Student: What surface does this nanobody cover on its target, an SRR1-like domain-containing protein from Trichoderma?
The target: MEDAAIAEMMAEIQQNPPEEEWTLVPVRKGKGGRPKPVPDPTDVKAILSQPTMRPRSILASSSKEAIAGQHFYILRDYKESRECRVLQALINVFKAEIKGSEDPITKAICLGIGSFDPDNGSWITKERTHMQFAAFSIILDELLIFQEPAFNESDAEFITSLGHEVVESPAAFDKVDSTTFVFGIHLYRDIYAQVFKNGEYPALFVGTGWNVWSNVSFRWTAEENHSLALLKAMETTHKRFPFPETPGKNIFYGTSIYWAST
The starting binder: QVQLVESGGGLVQAGGSLRLSCAASGFTDTINFMAWYRQAPGKEREWVAAIDVYDDSTRYADSVKGRFTISRDNAKNTVYLQMNSLKPEDTAVYYCNVLAVGPRRRINFYWGQGTQVTVSA

Predicted complex (target, then binder):
């Protein structure tokens, strides 16, 4: 039984207690000053027009071959990890449940994964992107569609060299329907509002879960309220499991898997 | 070198008060929300209160409404938790949490090391 498989997986996770949640996350150097004021969260158009669309440097510091080399070792290590074993068990459960529906997954969209070759050269930033791609590619081994404004030429060449597609922002949002797998880890709620703008659930959604937004959600546009009500409804109308976290790293913190069942 | 430093925990009798502080430093990303969580022994970490840095609007868990007040000092990038009418069930390690937003709407979560609050009967 799918429910019995979930219960067994939950029991295994309970026997292996979670890592300490308060481990400090390595971060960029700060100036020690005040953070910038936040944008008005009700002005989605202004938020989406921010200079993530400014010309990127066309000069990549890593080749696609260097990125592929780094990815090979990270993927290999991830495949051997406990968190990947938990993910594989989850995949077996939700694929069986989605397969029983009339709307199978026909496309997979990755949103906002970051650059494999970030401007600051940070290994921690690179590792997050590589780990998120590793997890994404394990969930579904079909053609993957990427939307990441931070991709440089080497990022795009690496992804397309694997047979995957890169699209320009905001093209991916119009591709989301009830047959779509959406993978968008650690994105602000305004991005998720675009994912849900047509009122349809993705078949499978991996992103920042309602347990995060319910704690900090105060002022919403009508559009944001509608889209986040969809996330809230998924807590009660869909199966949900916490995404397996990487011990000592904040790569998947606050992430949930939601899937429709028959 | 992002840092969240909590202070103000301690031992207090039921009905008493404490004020927790959390100083945030070293951020280059925009802080959107500051929050307090707590974790009692053998329990999951639970959300207590949050403040929206944009307009200082606040939210509270039902268990603390009317007793706790979250506030912040914008000039010092510091969040406070004023805890009044403390009960033994408020005994926990209290954690400061920051949700920051970087370029292209990427979010990061940061946690302090925690400060112990013990409420005796």
């Amino acid at each position: 039984m799918e429910d019995a498989a979930i219960a067994e997986m939950m029991a295994e996770i309970q026997q292996n207690p979670p890592e300490e949640e308060w481990t400090l996350v390595p971060v960029r150097k700060g100036k020690g000053g005040r953070p910038k004021p936040v944008p008005d969260p009700t002005d989605v158009k202004a938020i989406l027009s921010q200079p993530t669309m400014r010309p990127r440097s066309i000069l990549a510091s890593s080749s696609k071959e260097a990125i592929a080399g780094q990815h090979f070792y990270i993927l290999r290590d991830y495949k051997e990890s406990r968190e990947c074993r938990v993910l594989q068990a989850l995949i077996n459960v939700f694929k069986a449940e989605i397969k029983g529906s009339e709307d199978p997954i026909t496309k997979a969209i990755c949103l906002g994964i970051g650059s494999f070759d970030p401007d600051n050269g940070s290994w921690i930033t690179k590792e997050r992107t590589h780990m998120q791609f590793a997890a994404f590619s394990i969930i579904l081994d079909e053609l993957l569609i990427f939307q990441e404004p931070a991709f440089n030429e080497s990022d795009a060449e690496f992804i397309t060299s694997l047979g995957h597609e890169v699209v320009e922002s905001p093209a991916a949002f119009d591709k989301v329907d009830s047959t779509t797998f959406v993978f968008g880890i650690h994105l602000y709620r305004d991005i998720y509002a675009q994912v849900f703008k047509n009122g349809e659930y993705p078949a499978l959604f991996v992103g920042t879960g309602w347990n995060v937004w319910s704690n900090v959600s105060f002022r919403w546009t009508a559009e944001e309220n509608h889209s986040l009500a969809l996330l809230k409804a998924m807590e009660t109308t869909h199966k949900r499991f916490p995404f397996p976290e990487t011990p000592g790293k904040n790569i998947f913190y606050g992430t949930s898997i939601y899937w429709a069942s028959t | 070198q992002v840092q969240l430093v909590e202070s103000g925990g301690g031992l207090v009798q039921a009905g008493g008060s404490l004020r927790l502080s959390c100083a945030a430093s070293g951020f280059t990303d925009t802080i959107n929300f500051m929050a307090w969580y707590r974790q009692a022994p053998g329990k999951e970490r639970e959300w207590v209160a949050a403040i929206d840095v944009y307009d200082d609007s606040t939210r509270y868990a039902d268990s603390v409404k009317g007793r706790f007040t979250i506030s912040r000092d914008n000039a010092k990038n510091t969040v406070y938790l004023q805890m009044n009418s403390l009960k033994p069930e408020d005994t926990a390690v209290y954690y400061c949490n920051v949700l920051a937003v970087g370029p292209r709407r990427r979010i990061n979560f940061y946690w302090g090391q925690g400060t112990q609050v013990t409420v005796s009967a």

Tutor: Mainly target loops around H186, Y188 and F218, plus neighbouring helices. Nanobody numbering is sequential along the chain. Every structure and effect here comes from prediction, with no binding measured. Each candidate is compared with the template, the best design so far.

Student: In CDR3, R106 hydrogen-bonds to the target's I113 backbone, near its like-charged R128. Would R106E likely compromise the binder's hold?

Tutor: Yes, the predicted hold weakens. Glutamate only grazes target H186 and L187, the pose shifts, and neighbouring contacts disappear. Relieving repulsion apparently doesn't compensate here.

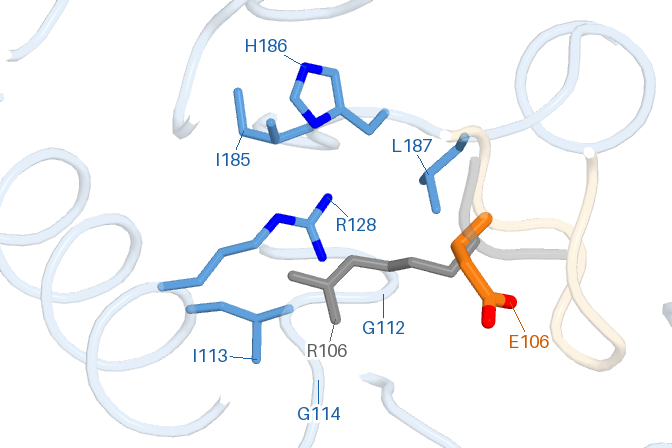
R106E near target I113 and R128, with the old side chain gray, the new orange and target residues blue. The close-ups each come from a single predicted structure, whose polar contacts are dashed; the discussion ignores those that don't recur across predictions.

Student: CDR2's R59 bonds to the backbone of target S214 and S217 and touches F218. In which direction does R59P push binding?

Tutor: Sharply downward in the model, with no reliable pose. Proline cannot donate those hydrogen bonds and may distort the binder's backbone.

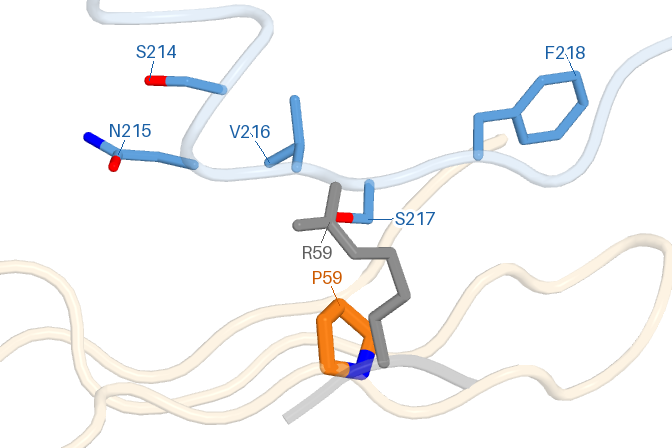
R59P beside target S214, S217 and F218.

Student: CDR1's T30 touches target V38, CDR2's D52 touches F218, and CDR3's R104 touches P149 and A150. Would T30Q, D52Y and R104S together be a gain or a loss?

Tutor: Neither, as predicted. Tyrosine adds target R219 and serine bonds to E148 and the A150 backbone, but the pose shifts and the binder loses contacts with N250 and Y253. These may cancel out.

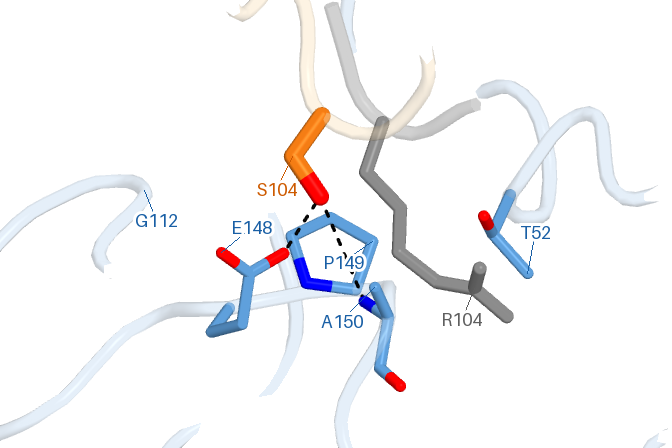
R104S beside target E148, P149 and A150.

Student: In CDR1, T28 skims target residues 28–31, while F33 rests against Y188, V216 and F218. CDR2's Y54 covers target V38 through P41. Is complex formation favoured by T28R, F33L and Y54L?

Tutor: The model strongly disfavours it and finds no dependable arrangement. Losing two aromatic rings could explain that, but no single mutation can be blamed.

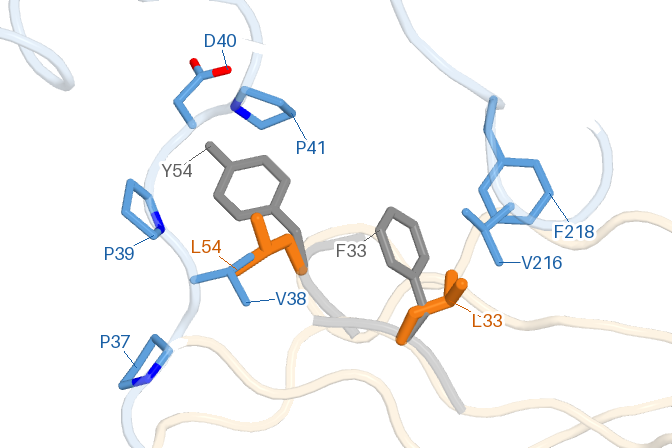
F33L and Y54L overlaid on the earlier pose, near target V38, P39 and F218.

Student: Would D52I, at the binder's contact with target F218, likely compromise the hold?

Tutor: Unlikely; the predicted hold tightens, making this the template. In a shifted pose, isoleucine meets target V216, F218 and W220, while binder F33 trades Y188 and F218 for W213. A nonpolar side chain plausibly suits that hydrophobic patch.

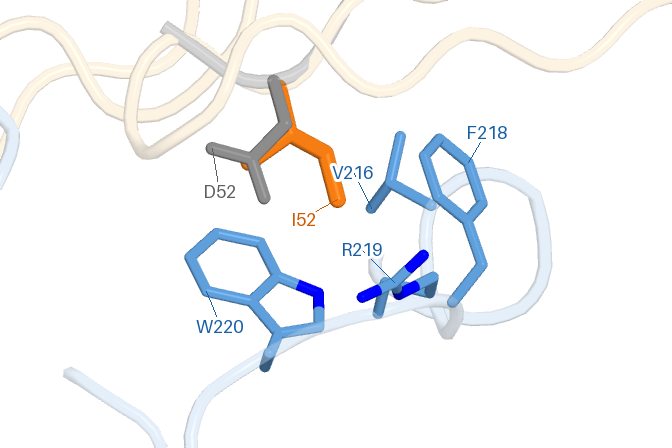
D52I near target V216, F218 and W220, with the old binder overlaid on the new pose.

Student: Binder R106 now lies against target R128. Which way does R106K push binding?

Tutor: Steeply downward in the prediction, leaving no trustworthy pose. Lysine keeps the charge, and the contacts don't explain the drop.

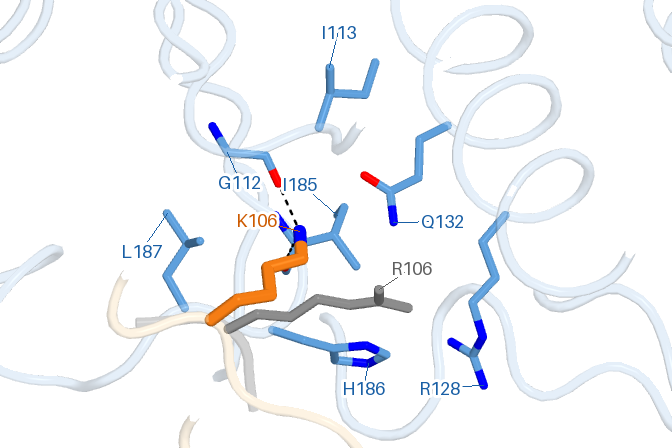
R106K near target R128 and H186.

Student: CDR2's D55 only brushes target R219. Would D55E be a gain or a loss?

Tutor: A large predicted loss, with the binder's placement uncertain. So faint a contact offers no clear reason.

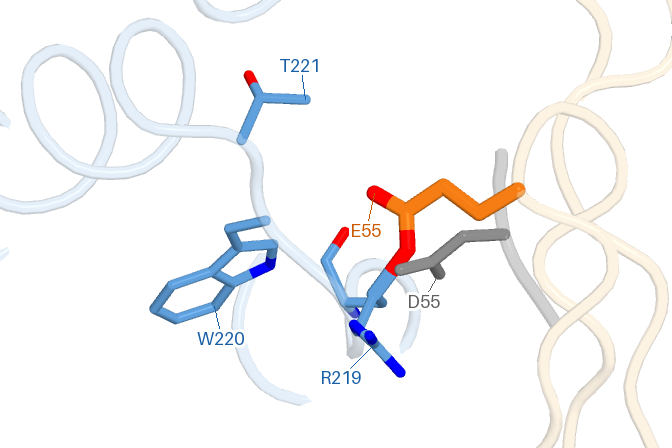
D55E near target R219 and W220.

Student: In CDR2, I52 meets target V216, F218 and W220, V53 has no steady partner, and Y54 now touches T42, W220 and T221. Do I52D, V53T and Y54R favour complex formation?

Tutor: They do in the model, and all enter the template, restoring D52. Arginine keeps target W220 and forms a salt bridge with E224, despite nearby R189. T53 finds no lasting partner, and the shifted pose returns binder F33 to target Y188 and F218. The salt bridge may help, but the credit belongs to the set.

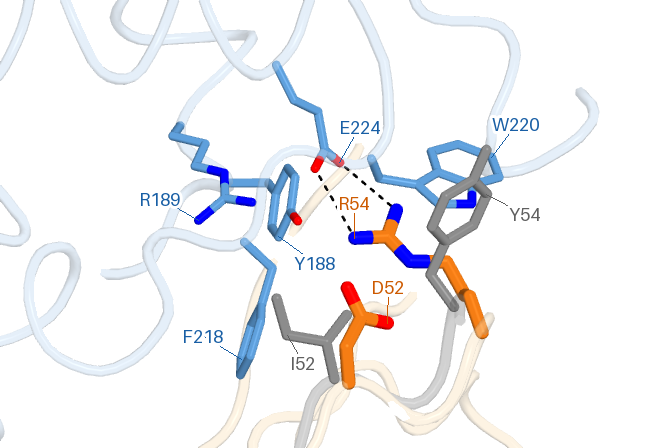
Y54R and I52D near target F218, W220 and E224, with the old binder overlaid on the new pose.

Student: In CDR3, R104 now pairs with target E148, R106 bonds to the I113 backbone, and N108 bonds to R128. Would R104I, R106N and N108W likely compromise the hold?

Tutor: Unlikely; it probably stays about the same. I104 and N106 hardly reach the target, while W108 leans against its R128. Either those polar bonds matter little or tryptophan offsets their loss.

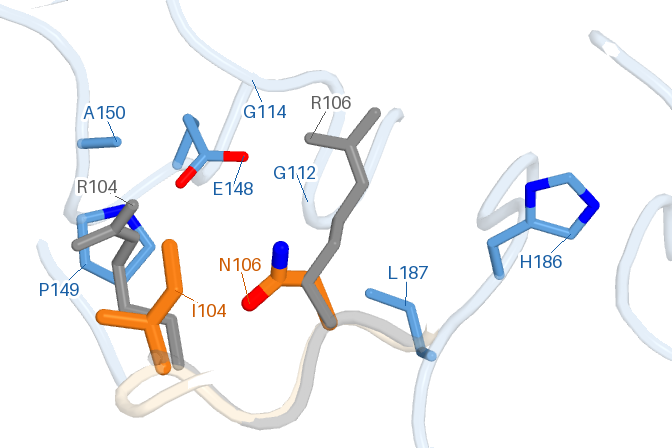
R106N and R104I near target E148, P149 and H186.

Student: With R106 bonded to the target's I113 backbone in this template, where does R106K push binding?

Tutor: Essentially nowhere, by prediction. Lysine bonds to the backbone of target G112 and I185 and touches L187, while binder N108 loses its bond to R128. Given the earlier drop, this mutation's effect seems to depend on the surrounding design.

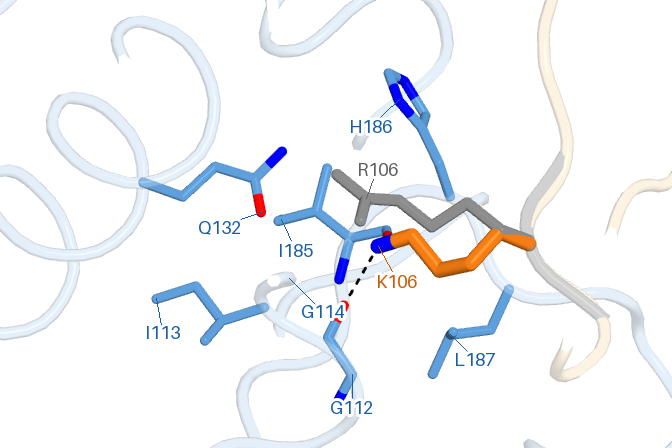
R106K near target G112, I185 and L187.

Student: Binder D52 touches target F218. In CDR3, L99 grazes target W213, and F109 sits against H186, V212 and Y253, its backbone bonding to N250. Are D52T, L99V and F109Y a gain or a loss?

Tutor: A heavy computed loss, with no convincing pose. Tyrosine's hydroxyl might fit poorly in that largely nonpolar site, though either other mutation could be responsible.

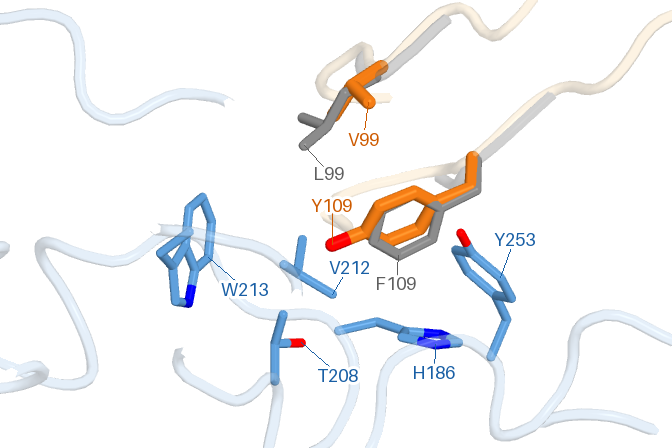
F109Y and L99V overlaid on the earlier pose, near target V212, W213 and Y253.

Student: CDR1's N32 hydrogen-bonds to target Y188. Is complex formation favoured or disfavoured by N32Y?

Tutor: Favoured in the model, so it joins the template. Tyrosine rests against target Y188, which gains a hydrogen bond from binder R54, though binder R59 loses its bond to target S214. Ring against ring probably buries more surface.

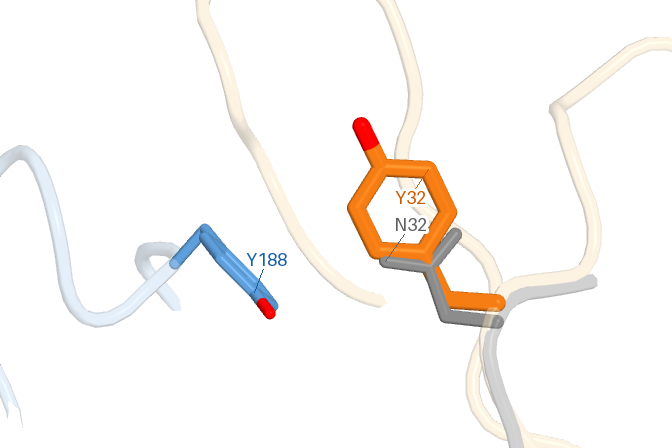
N32Y beside target Y188.

Student: Binder D52 still touches target F218, L99 skims W213, and F109 meets H186, V212 and Y253. Would D52G, L99V and F109I likely compromise the hold?

Tutor: Yes, severely, and no credible pose emerges. Smaller side chains may leave gaps. Both candidates containing L99V also change positions 52 and 109, so the cause stays unresolved.

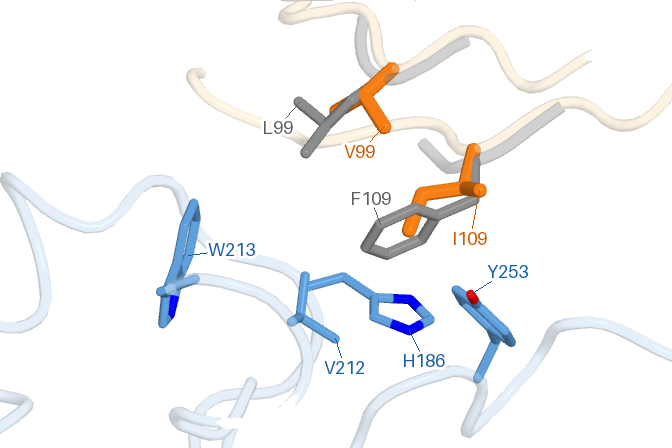
F109I and L99V overlaid on the earlier pose, near target H186, W213 and Y253.

Student: CDR3's I107 makes a backbone-to-backbone bond with target H186 and nestles among H186, L187, Y188 and W213. In which direction does I107D push binding?

Tutor: Far downward, the model suggests, without a settled pose. Burying a charge in that hydrophobic pocket is probably costly.

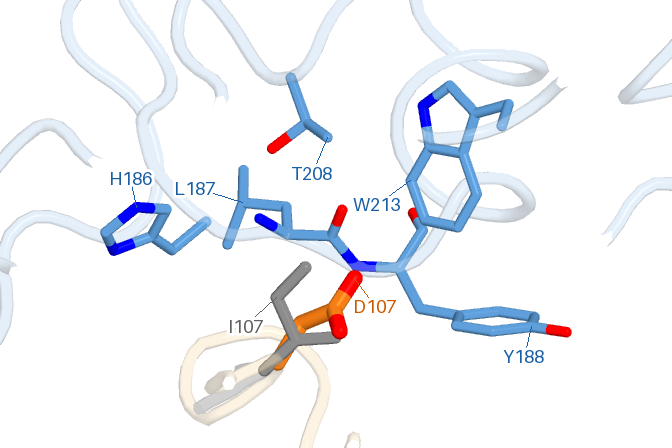
I107D overlaid on the earlier pose, among target H186, L187, Y188 and W213.

Student: Would I107L, in the same pocket, be a gain or a loss?

Tutor: A large predicted loss. Leucine keeps the same partners; elsewhere binder R59 regains target S214 and binder A50 loses F218. That hardly explains it, but with aspartate also faring badly, isoleucine's particular shape may matter.

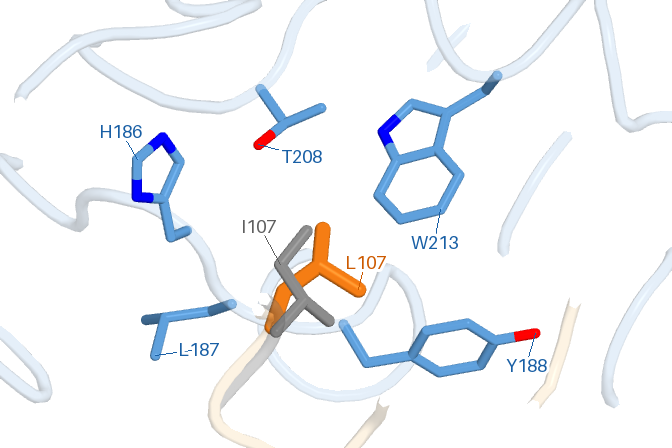
I107L among target H186, L187, Y188 and W213.

Student: Which design is best overall?

Tutor: The one carrying N32Y, V53T and Y54R, predicted to be far better than the start, with a confidently modelled interface: QVQLVESGGGLVQAGGSLRLSCAASGFTDTIYFMAWYRQAPGKEREWVAAIDTRDDSTRYADSVKGRFTISRDNAKNTVYLQMNSLKPEDTAVYYCNVLAVGPRRRINFYWGQGTQVTVSA

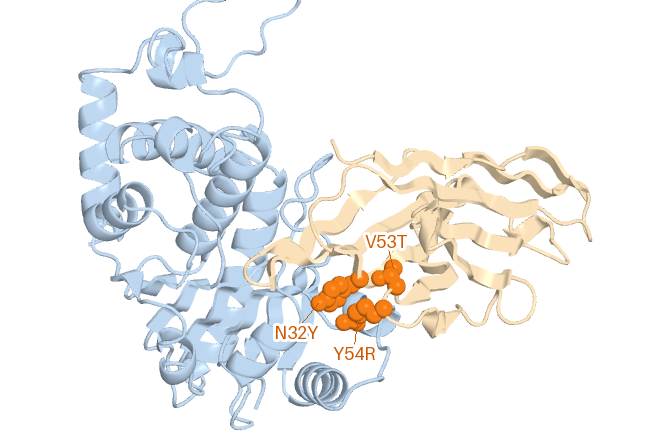
The final complex, target pale blue and binder pale orange, with side chains differing from the start as orange spheres.

Student: What does this target want from a binder?

Tutor: The predictions favor CDR3 pairing its backbone with target H186 and Y188, isoleucine at binder position 107, and R105 bridging to target D190, though R105 is untested. They favor tyrosine at 32 against target Y188 and keeping R59 beside target F218. With less certainty, since these only change in groups, they favor phenylalanine at 33 and 109 and arginine at 54 facing target E224. Binder positions 52, 104 and 108 allow some variation, while tolerance at 106 depends on context. They argue against proline at 59, glutamate at 55 or 106, and aspartate or even leucine at 107.